# Reading a minibinder interface on a RICIN domain

The surface this binder covers, on a RICIN domain-containing protein from Actinomycetes, is made mostly of loops, with a few strand residues alongside. It mixes tryptophans and small aliphatic side chains with polar and charged groups. The binder is a 66-residue helical miniprotein.

Target sequence: MAAGVLVYSHASGGRCVDIVGDKGKDGSPLEIWDCNGHNWQKWDFRSDGTARSMGLCMDIAWASTENGAVIQLAKCNGGWAQKFKVNSSHDLVNTAIGKCVDVKDTGTANGTRLQLWTCNGQDNQKWSKR

Starting binder sequence: QRLSDLSAFEVAAQNLDYYKAQYGSEVSTIEDLINYARSQGASDKIIEAFEEIKADPELREKFESL

Structure prediction before any mutation:
Amino acid sequence: MAAGVLVYSHASGGRCVDIVGDKGKDGSPLEIWDCNGHNWQKWDFRSDGTARSMGLCMDIAWASTENGAVIQLAKCNGGWAQKFKVNSSHDLVNTAIGKCVDVKDTGTANGTRLQLWTCNGQDNQKWSKR
Amino acid sequence: QRLSDLSAFEVAAQNLDYYKAQYGSEVSTIEDLINYARSQGASDKIIEAFEEIKADPELREKFESL
């Protein structure tokens, strides 16, 4: 199924969650990038709690619980480190540990990496589906 | 059980299935996992957690039997 939504940041520029390298490659970091509607920016939020793009899952690298953990694309494995949703407060949250997907260093530029961080209500942690 | 209340070792110990599922084509032993994680730039905390698993005979056996 090719269904999917763009996930854009509320921070300046309104950039989308994007896969570094523009490919469905296991281990690719996620970033923000100008919204372009390509498959590597489309995310299918599944009933099993996963967010999938190009047949792979949004993932916390190494299943870390620490602030600063890399958010990446990885083979879907059913684990808690791959459970994400956008909630009514616009947090993109890992539902197992209650931490947020955060644009690193409050950056807004293309290529700024995503990380796991304690939810703090700032715009660099706020996301919407389009 | 709240994962955010657990140490890095405790989290890693509960993730053995997931490490095997994710990296099993590259790793067989806990030593393989440690070497692979180092080569991929995993944090010192993650590496230390895997070293603690290596030092625990029960957890080592559990990982290697998966």

At the start, the target's W62 is surrounded by binder residues Y19, Y23, Y36, A37, A42, I46 and F50. The target's W80 meets binder L3 and accepts or donates a hydrogen bond with binder N15. Elsewhere, binder Q22 hydrogen-bonds to target N77, and binder K45 forms a salt bridge with target E66.

All structures and binding outcomes here are predictions, with no experimental measurements behind them. Each mutant is made from the best design so far and compared with it.

## 1. S4→I

For this binder, S4→I is predicted to help binding. The serine, in the binder's opening loop, only grazes target I97, whereas isoleucine rests against target K99. A lysine has a long hydrocarbon stem beneath its charge, which probably gives the branched, nonpolar side chain something to cover. The edit is carried forward.

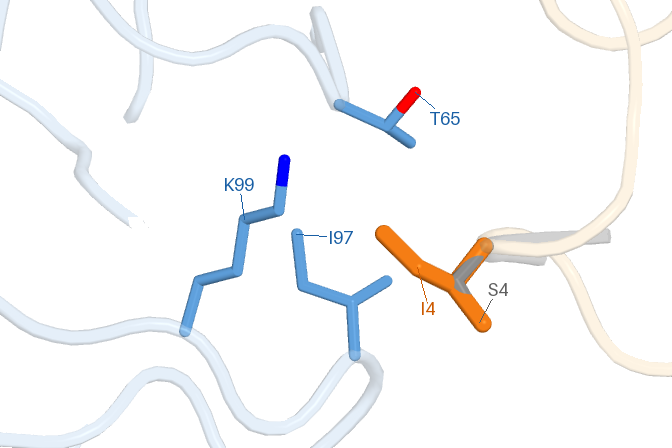
Binder S4→I is shown with target T65, I97 and K99, with the old side chain in gray, the new one in orange and target residues in blue. The close-ups each come from a single predicted structure, whose polar contacts are dashed; the description keeps to bonds found in a majority of the models.

## 2. F9→K/N15→S

Next is F9→K/N15→S, and the predicted call is greatly enhanced binding. Both positions lie in helix 1, and position 9 has no lasting target contact before or after. Serine 15 keeps the hydrogen bond to target W80 but gives up asparagine's bond to the backbone of target A63.

Binder I4, V11 and Y18 gain packing against target I97, W80 and D59 respectively, while Y18 leaves target N77 and binder K45 loses its salt bridge. The smaller serine may let the helix settle closer, although neither edit is tested alone. Both are kept.

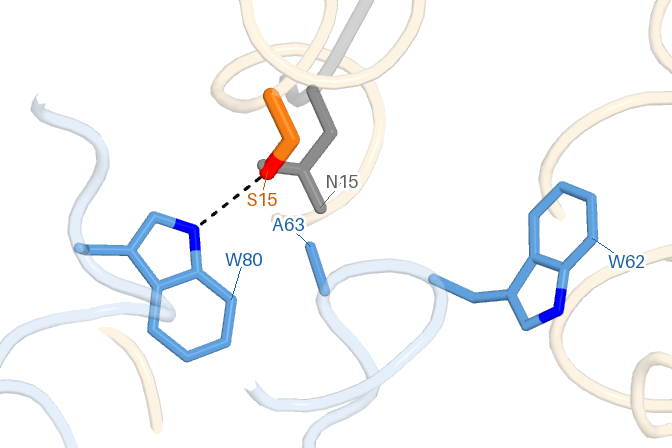
Binder N15→S is shown with target W62, A63 and W80.

## 3. Y23→D/Y36→F

If the binder takes on Y23→D/Y36→F, its engagement with the target is expected to be severely impaired. The tyrosines, in helices 1 and 2, both lie against target W62, and the mutant cannot be placed reliably on the target. Trading a ring for a short, charged group beside tryptophan is the more drastic change, but either edit could contribute. Neither is kept.

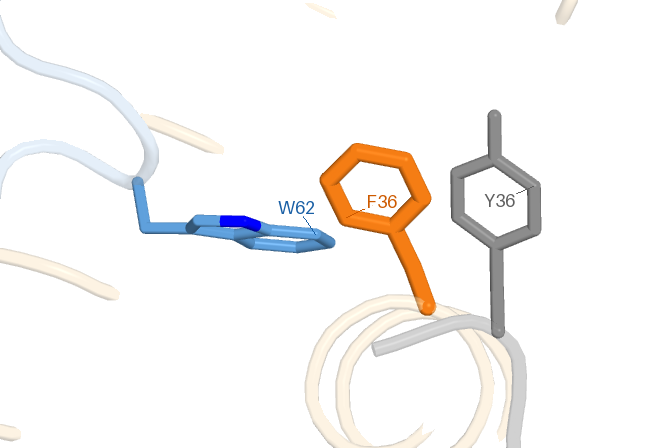
Binder Y36→F is shown beside target W62, with the mutant laid onto the earlier design's pose.

## 4. V11→F

V11→F is predicted to make a much looser binder than the best design so far. Phenylalanine touches target T65 and W80 from helix 1, just as valine does. Around it, however, binder I4 leaves target K99, binder Y18 loses its hydrogen bond to the target W62 backbone, and binder Y19 stops packing against W62. New contacts with target N77 and T65 apparently do not compensate. The larger ring may be shifting the helix, and valine stays.

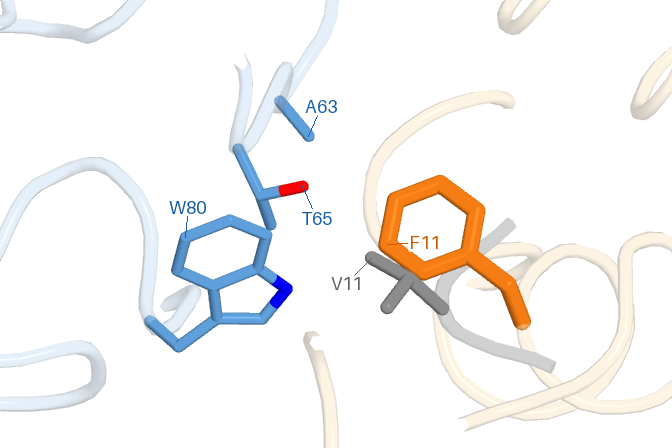
Binder V11→F is shown with target A63, T65 and W80.

## 5. S15→D

The computed effect of S15→D is that binding gets much weaker. Serine hydrogen-bonds to target W80, but with aspartate no dependable bound arrangement emerges. A carboxylate is costly to strip of water, so it plausibly suits this spot less well than a small, neutral hydroxyl. Serine is retained.

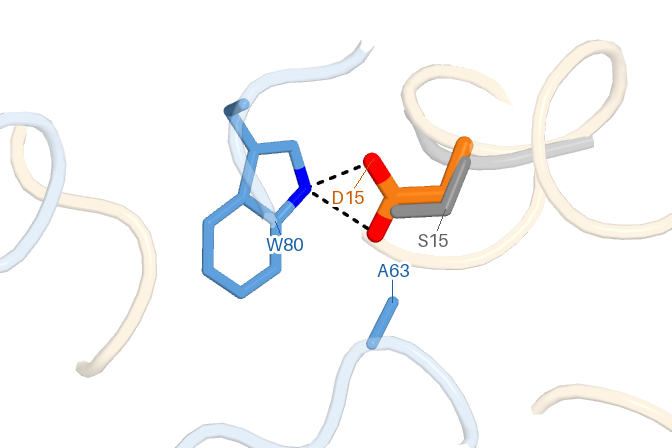
Binder S15→D is shown with target A63 and W80.

## 6. I4→S/E52→R

In the prediction, I4→S/E52→R strongly hinders binding. Position 52, in helix 3, makes no consistent target contact as either residue. Restoring serine at position 4 replaces packing against target I97 and K99 with glancing contact at A96 and I97. Binder V11 also loses target T65 and W80, although binder L3 gains target A96. This agrees with the first mutant, though the charge reversal may contribute too. Both edits are dropped.

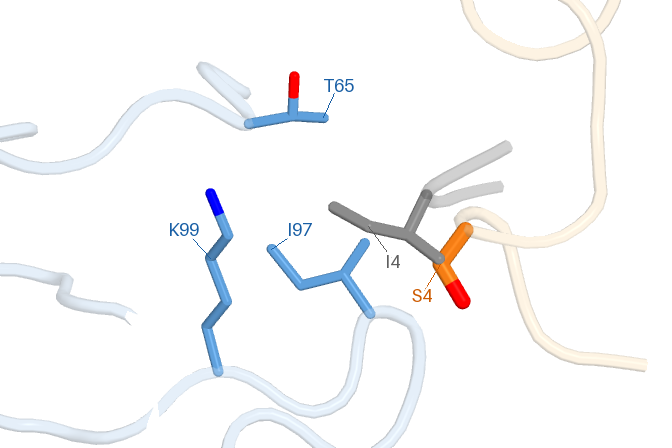
Binder I4→S is shown with target T65, I97 and K99.

## 7. S15→E/L33→M

For S15→E/L33→M, the predicted call is sharply reduced binding. Beforehand, binder S15 bonds to target W80 and binder L33, in helix 2, just brushes target W62. Afterwards the binder's placement is uncertain. The resemblance to S15→D suggests that an acid is unwelcome at position 15, but methionine's share is unknown. Neither edit is kept.

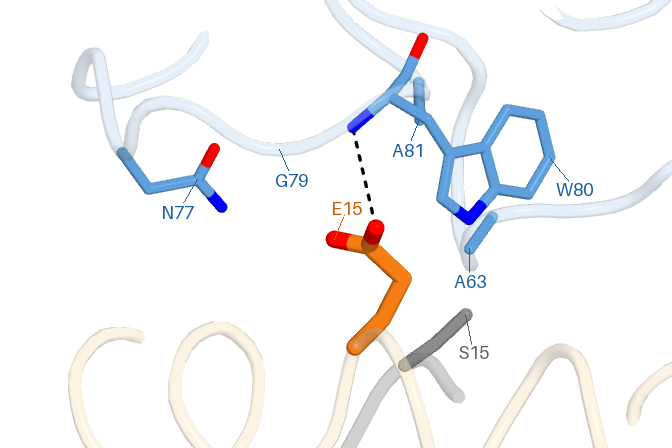
Binder S15→E is shown with target A63, N77, G79, W80 and A81.

## 8. A37→G/I46→V

With A37→G/I46→V, engagement with the target is expected to be badly impaired. Glycine in helix 2 nearly loses alanine's contact with target W62, while valine in helix 3 still reaches target W62 and S64. Binder Y19 loses its bond to the W62 backbone, and binder I4 and V11 lose some packing. Both edits remove carbon around the tryptophan, and glycine also tends to destabilize helices, so the pocket may slacken. The pair is discarded.

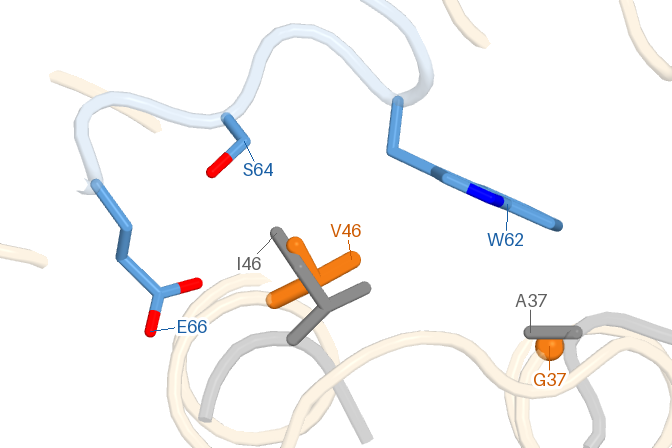
Binder A37→G and I46→V are shown with target W62, S64 and E66.

## 9. I4→D/A13→R

As modelled, I4→D/A13→R makes a far looser binder. Aspartate only skims target T65 and K99, where isoleucine lies against I97 and K99, and binder V11 again loses target T65 and W80. Position 13, in helix 1, has no stable target contact either way. An acid near a lysine looks attractive, yet no salt bridge appears, and nonpolar packing seems to matter more here. The design keeps I4 and A13.

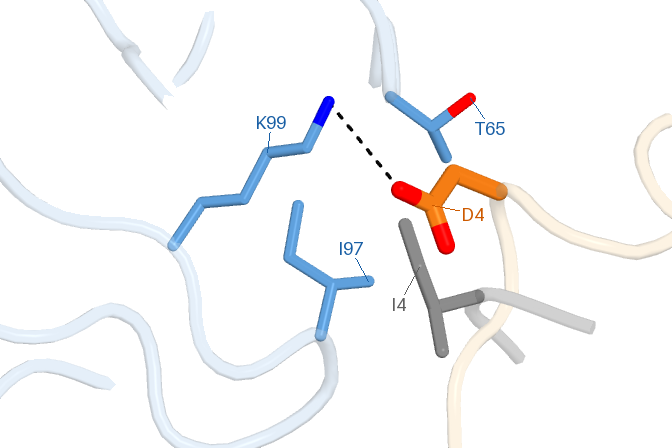
Binder I4→D is shown with target T65, I97 and K99.

## 10. A21→I/L33→W

The expected effect of A21→I/L33→W is much weaker binding. Isoleucine in helix 1 keeps alanine's backbone hydrogen bond to target K75 and adds packing against target N77. Tryptophan at position 33 turns a faint contact with target W62 into a fuller one. These contacts do not explain the loss, and both edits are set aside.

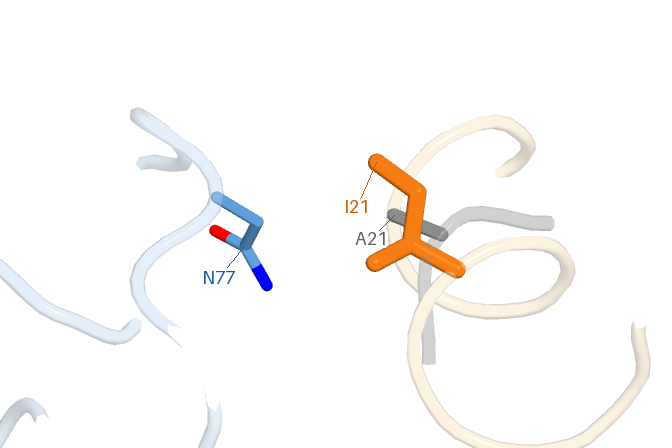
Binder A21→I is shown beside target N77.

## 11. A37→L

For this binder, A37→L is predicted to hinder binding severely. Alanine's methyl group sits directly against target W62, and the leucine mutant has no trustworthy docked structure. The simplest reading is that leucine takes up room the tryptophan needs. Together with the glycine mutant, this suggests a narrow size window, and alanine stays.

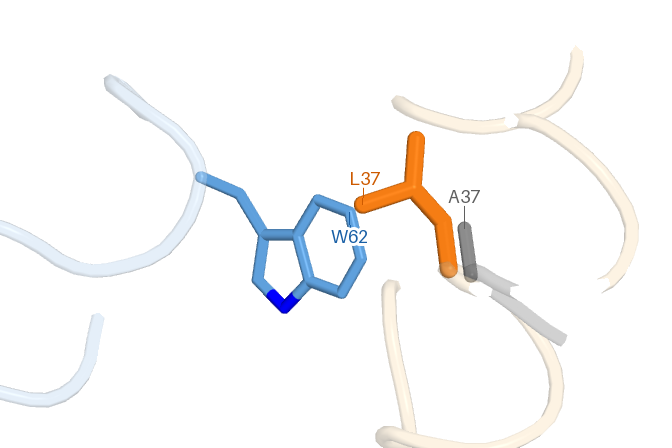
Binder A37→L is shown beside target W62, with the mutant laid onto the earlier design's pose.

## 12. A21→K/Y23→F

Next is A21→K/Y23→F, with a predicted call of enhanced binding. In place of alanine's backbone bond to target K75, lysine hydrogen-bonds to the backbone of target N77 and lies against that residue. Binder Y18 and Q22 gain packing there too. Phenylalanine preserves tyrosine's contact with target W62, suggesting that the hydroxyl is dispensable. The closer fit around N77 may explain the gain, but the edits are not separated. Both are carried forward.

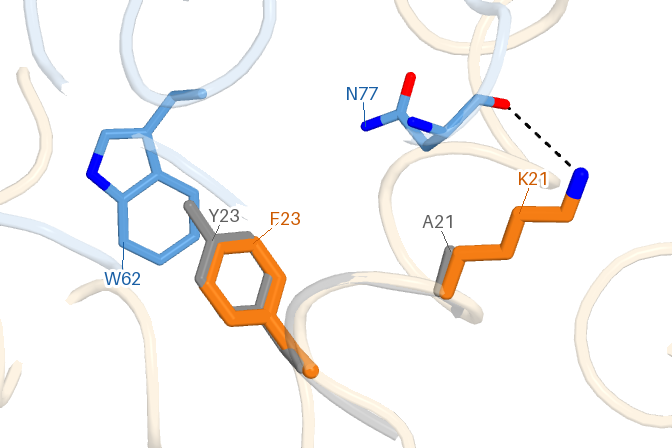
Binder A21→K and Y23→F are shown with target W62 and N77.

## 13. Y18→I

If the binder takes on Y18→I, its engagement is expected to be roughly preserved. This helix 1 tyrosine hydrogen-bonds to target D59 and to the backbone of target I60 and W62, and it packs against target D59, W62, A63, N77 and A81. Isoleucine touches only target G79, and binder V11 loses target W80. The contacts do not explain why so much can go at so little cost. With no clear gain, tyrosine stays.

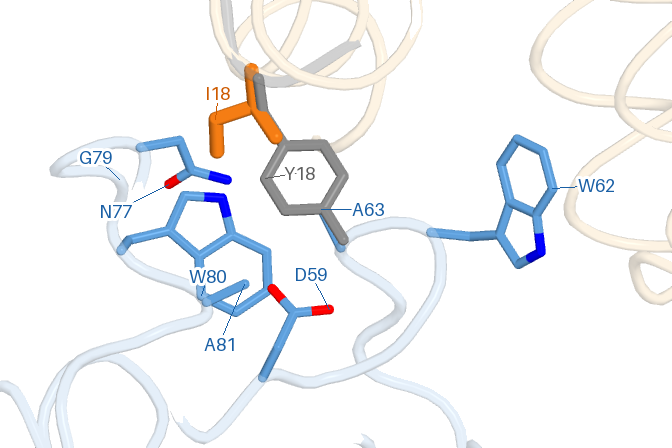
Binder Y18→I is shown with target D59, W62, A63, N77, G79, W80 and A81.

## 14. L3→E/Q22→Y

L3→E/Q22→Y is predicted to give a much looser binder. Leucine in the opening loop covers target W80 and I97, while glutamine in helix 1 bonds to and rests against target N77. The mutant has no well-defined position on the target. Charge on a nonpolar patch, or a bulky ring in place of a hydrogen-bonding amide, could be responsible. Neither edit is kept.

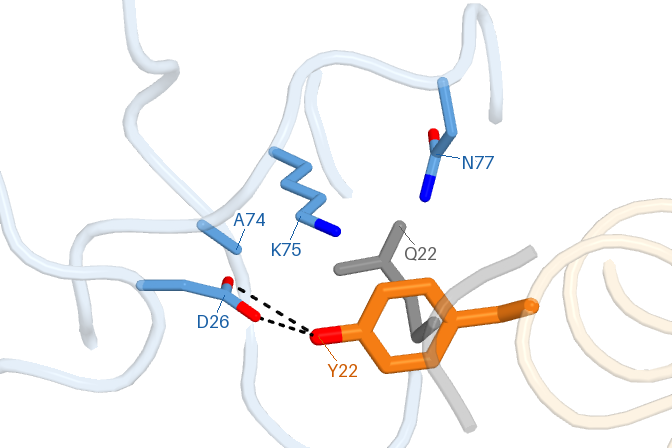
Binder Q22→Y is shown with target D26, A74, K75 and N77.

## 15. L3→F/K21→G

The modelled effect of L3→F/K21→G is that binding gets far weaker. Phenylalanine retains leucine's contacts with target W80 and I97 and adds a backbone-to-backbone hydrogen bond with target A96. Glycine bonds through its backbone to target K75, but both it and binder Q22 are out of contact with target N77. That loss is a plausible cause, though the larger ring may also matter. The pair is dropped.

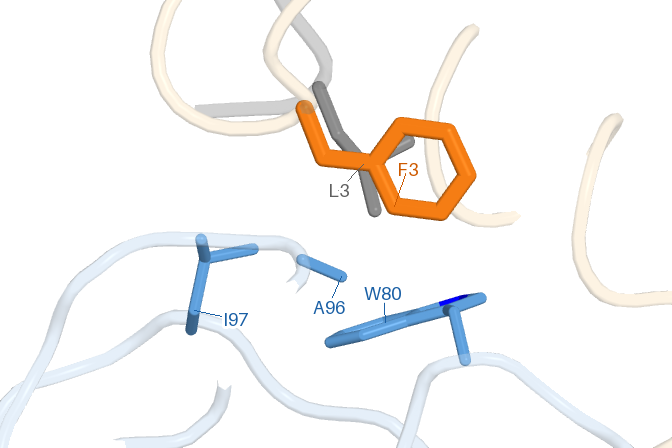
Binder L3→F is shown with target W80, A96 and I97.

## 16. Q22→T/S43→Y

By prediction, Q22→T/S43→Y greatly hinders binding. Binder Q22 hydrogen-bonds to target N77, and binder S43, in the loop between helices 2 and 3, does so to target E66. The mutant cannot be positioned with confidence. Threonine may be too short to reach its partner, or tyrosine too large for the loop's position. Both original residues stay.

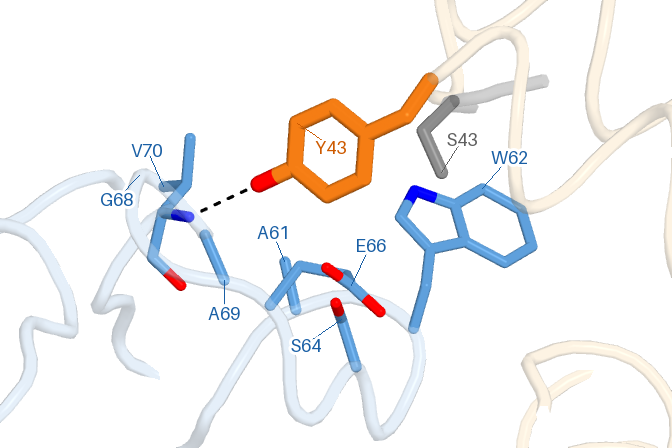
Binder S43→Y is shown with target A61, W62, S64, E66, G68, A69 and V70.

## 17. Q40→E/K45→Y

For Q40→E/K45→Y, the predicted call is heavily reduced binding. Position 40 in helix 2 still touches target W62, and position 45 in helix 3 still touches target E66, so the contacts offer no explanation. One possibility is electrostatic, since both edits make the binder more negative near an acidic target residue. Neither is adopted.

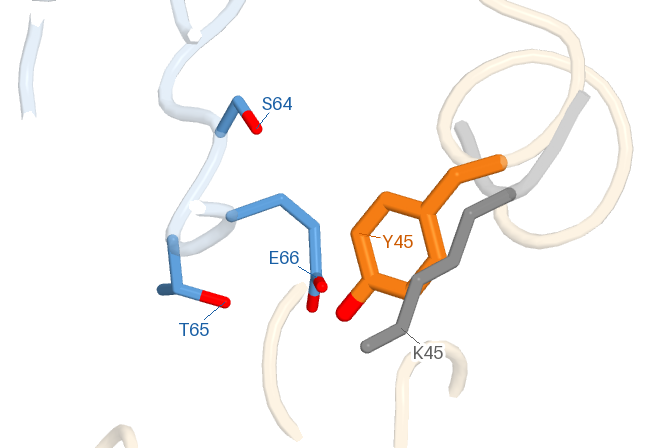
Binder K45→Y is shown with target S64, T65 and E66.

## 18. Y36→I

With Y36→I, engagement is expected to be impaired. Tyrosine lies against target W62, whereas isoleucine hardly reaches it, and binder Q22 also loses its packing against target N77. A broad aromatic ring probably covers the tryptophan better than a shorter, branched side chain can. Tyrosine is retained.

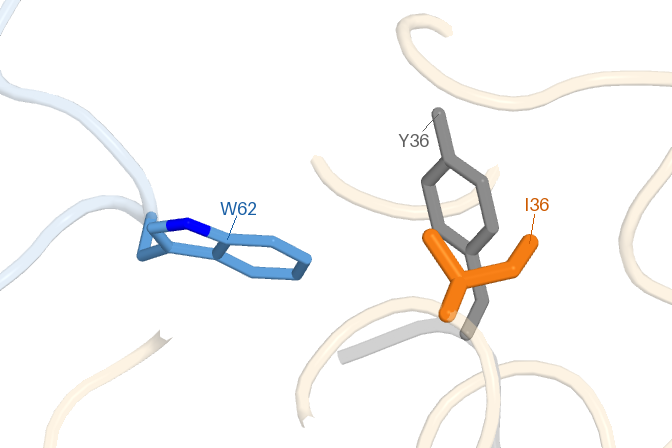
Binder Y36→I is shown beside target W62.

## 19. L3→Y/A37→M

L3→Y/A37→M is computed to make a far looser binder. Binder L3 fits against target W80 and I97, and binder A37 against target W62, but enlarging both leaves no reliable complex. Methionine may crowd the tryptophan as leucine seems to, although the tyrosine's effect cannot be separated. Neither edit is kept.

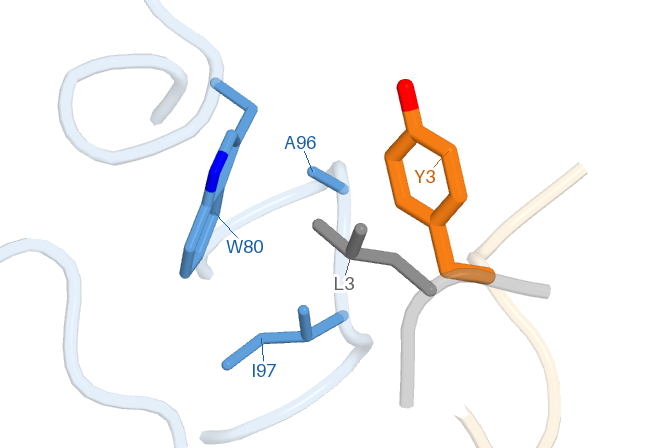
Binder L3→Y is shown with target W80, A96 and I97, with the mutant laid onto the earlier design's pose.

## What this target wants from a binder

The best design overall is mutant 12, which carries S4→I/F9→K/N15→S/A21→K/Y23→F. It is predicted to bind far better than the start, and its interface is modelled with confidence.

Final binder sequence: QRLIDLSAKEVAAQSLDYYKKQFGSEVSTIEDLINYARSQGASDKIIEAFEEIKADPELREKFESL

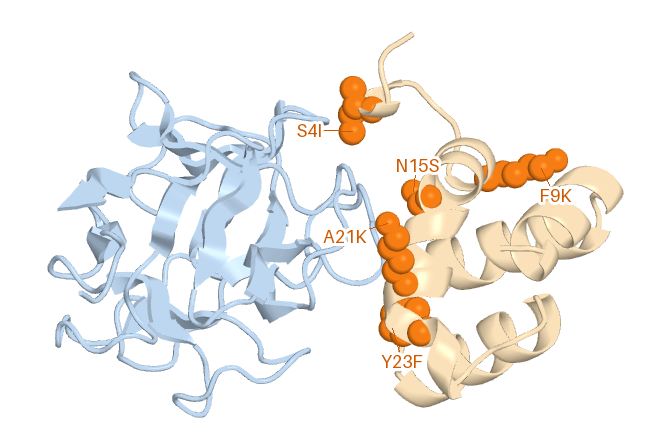
The whole final complex is shown with the target in pale blue, the binder in pale orange and the side chains that differ from the start as orange spheres.

The predictions favor a closely fitted pocket around target W62, lined by binder Y19, F23, Y36, A37, Q40, A42, I46 and F50. Single edits support a ring at position 36 and a small alanine at 37, while paired edits suggest keeping a ring at 23. Nearby Y18 touches much of the site yet can become isoleucine with little predicted change, so extensive contact does not prove that a residue is essential.

Around target W80, I97 and K99, they favor moderately sized nonpolar side chains, namely binder L3, I4 and V11, with a small, neutral hydrogen-bonding residue at 15. On the polar parts of the site, they favor binder K21 and Q22 at target N77, and binder S43 and K45 at target E66, although that evidence comes entirely from paired edits.

The predictions argue against acids at binder positions 4 and 15, extra bulk at 11 and 37, and trimming the pocket around target W62. Filling a vacant nonpolar spot can improve predicted binding, but where a small side chain already fits, they favor leaving it small.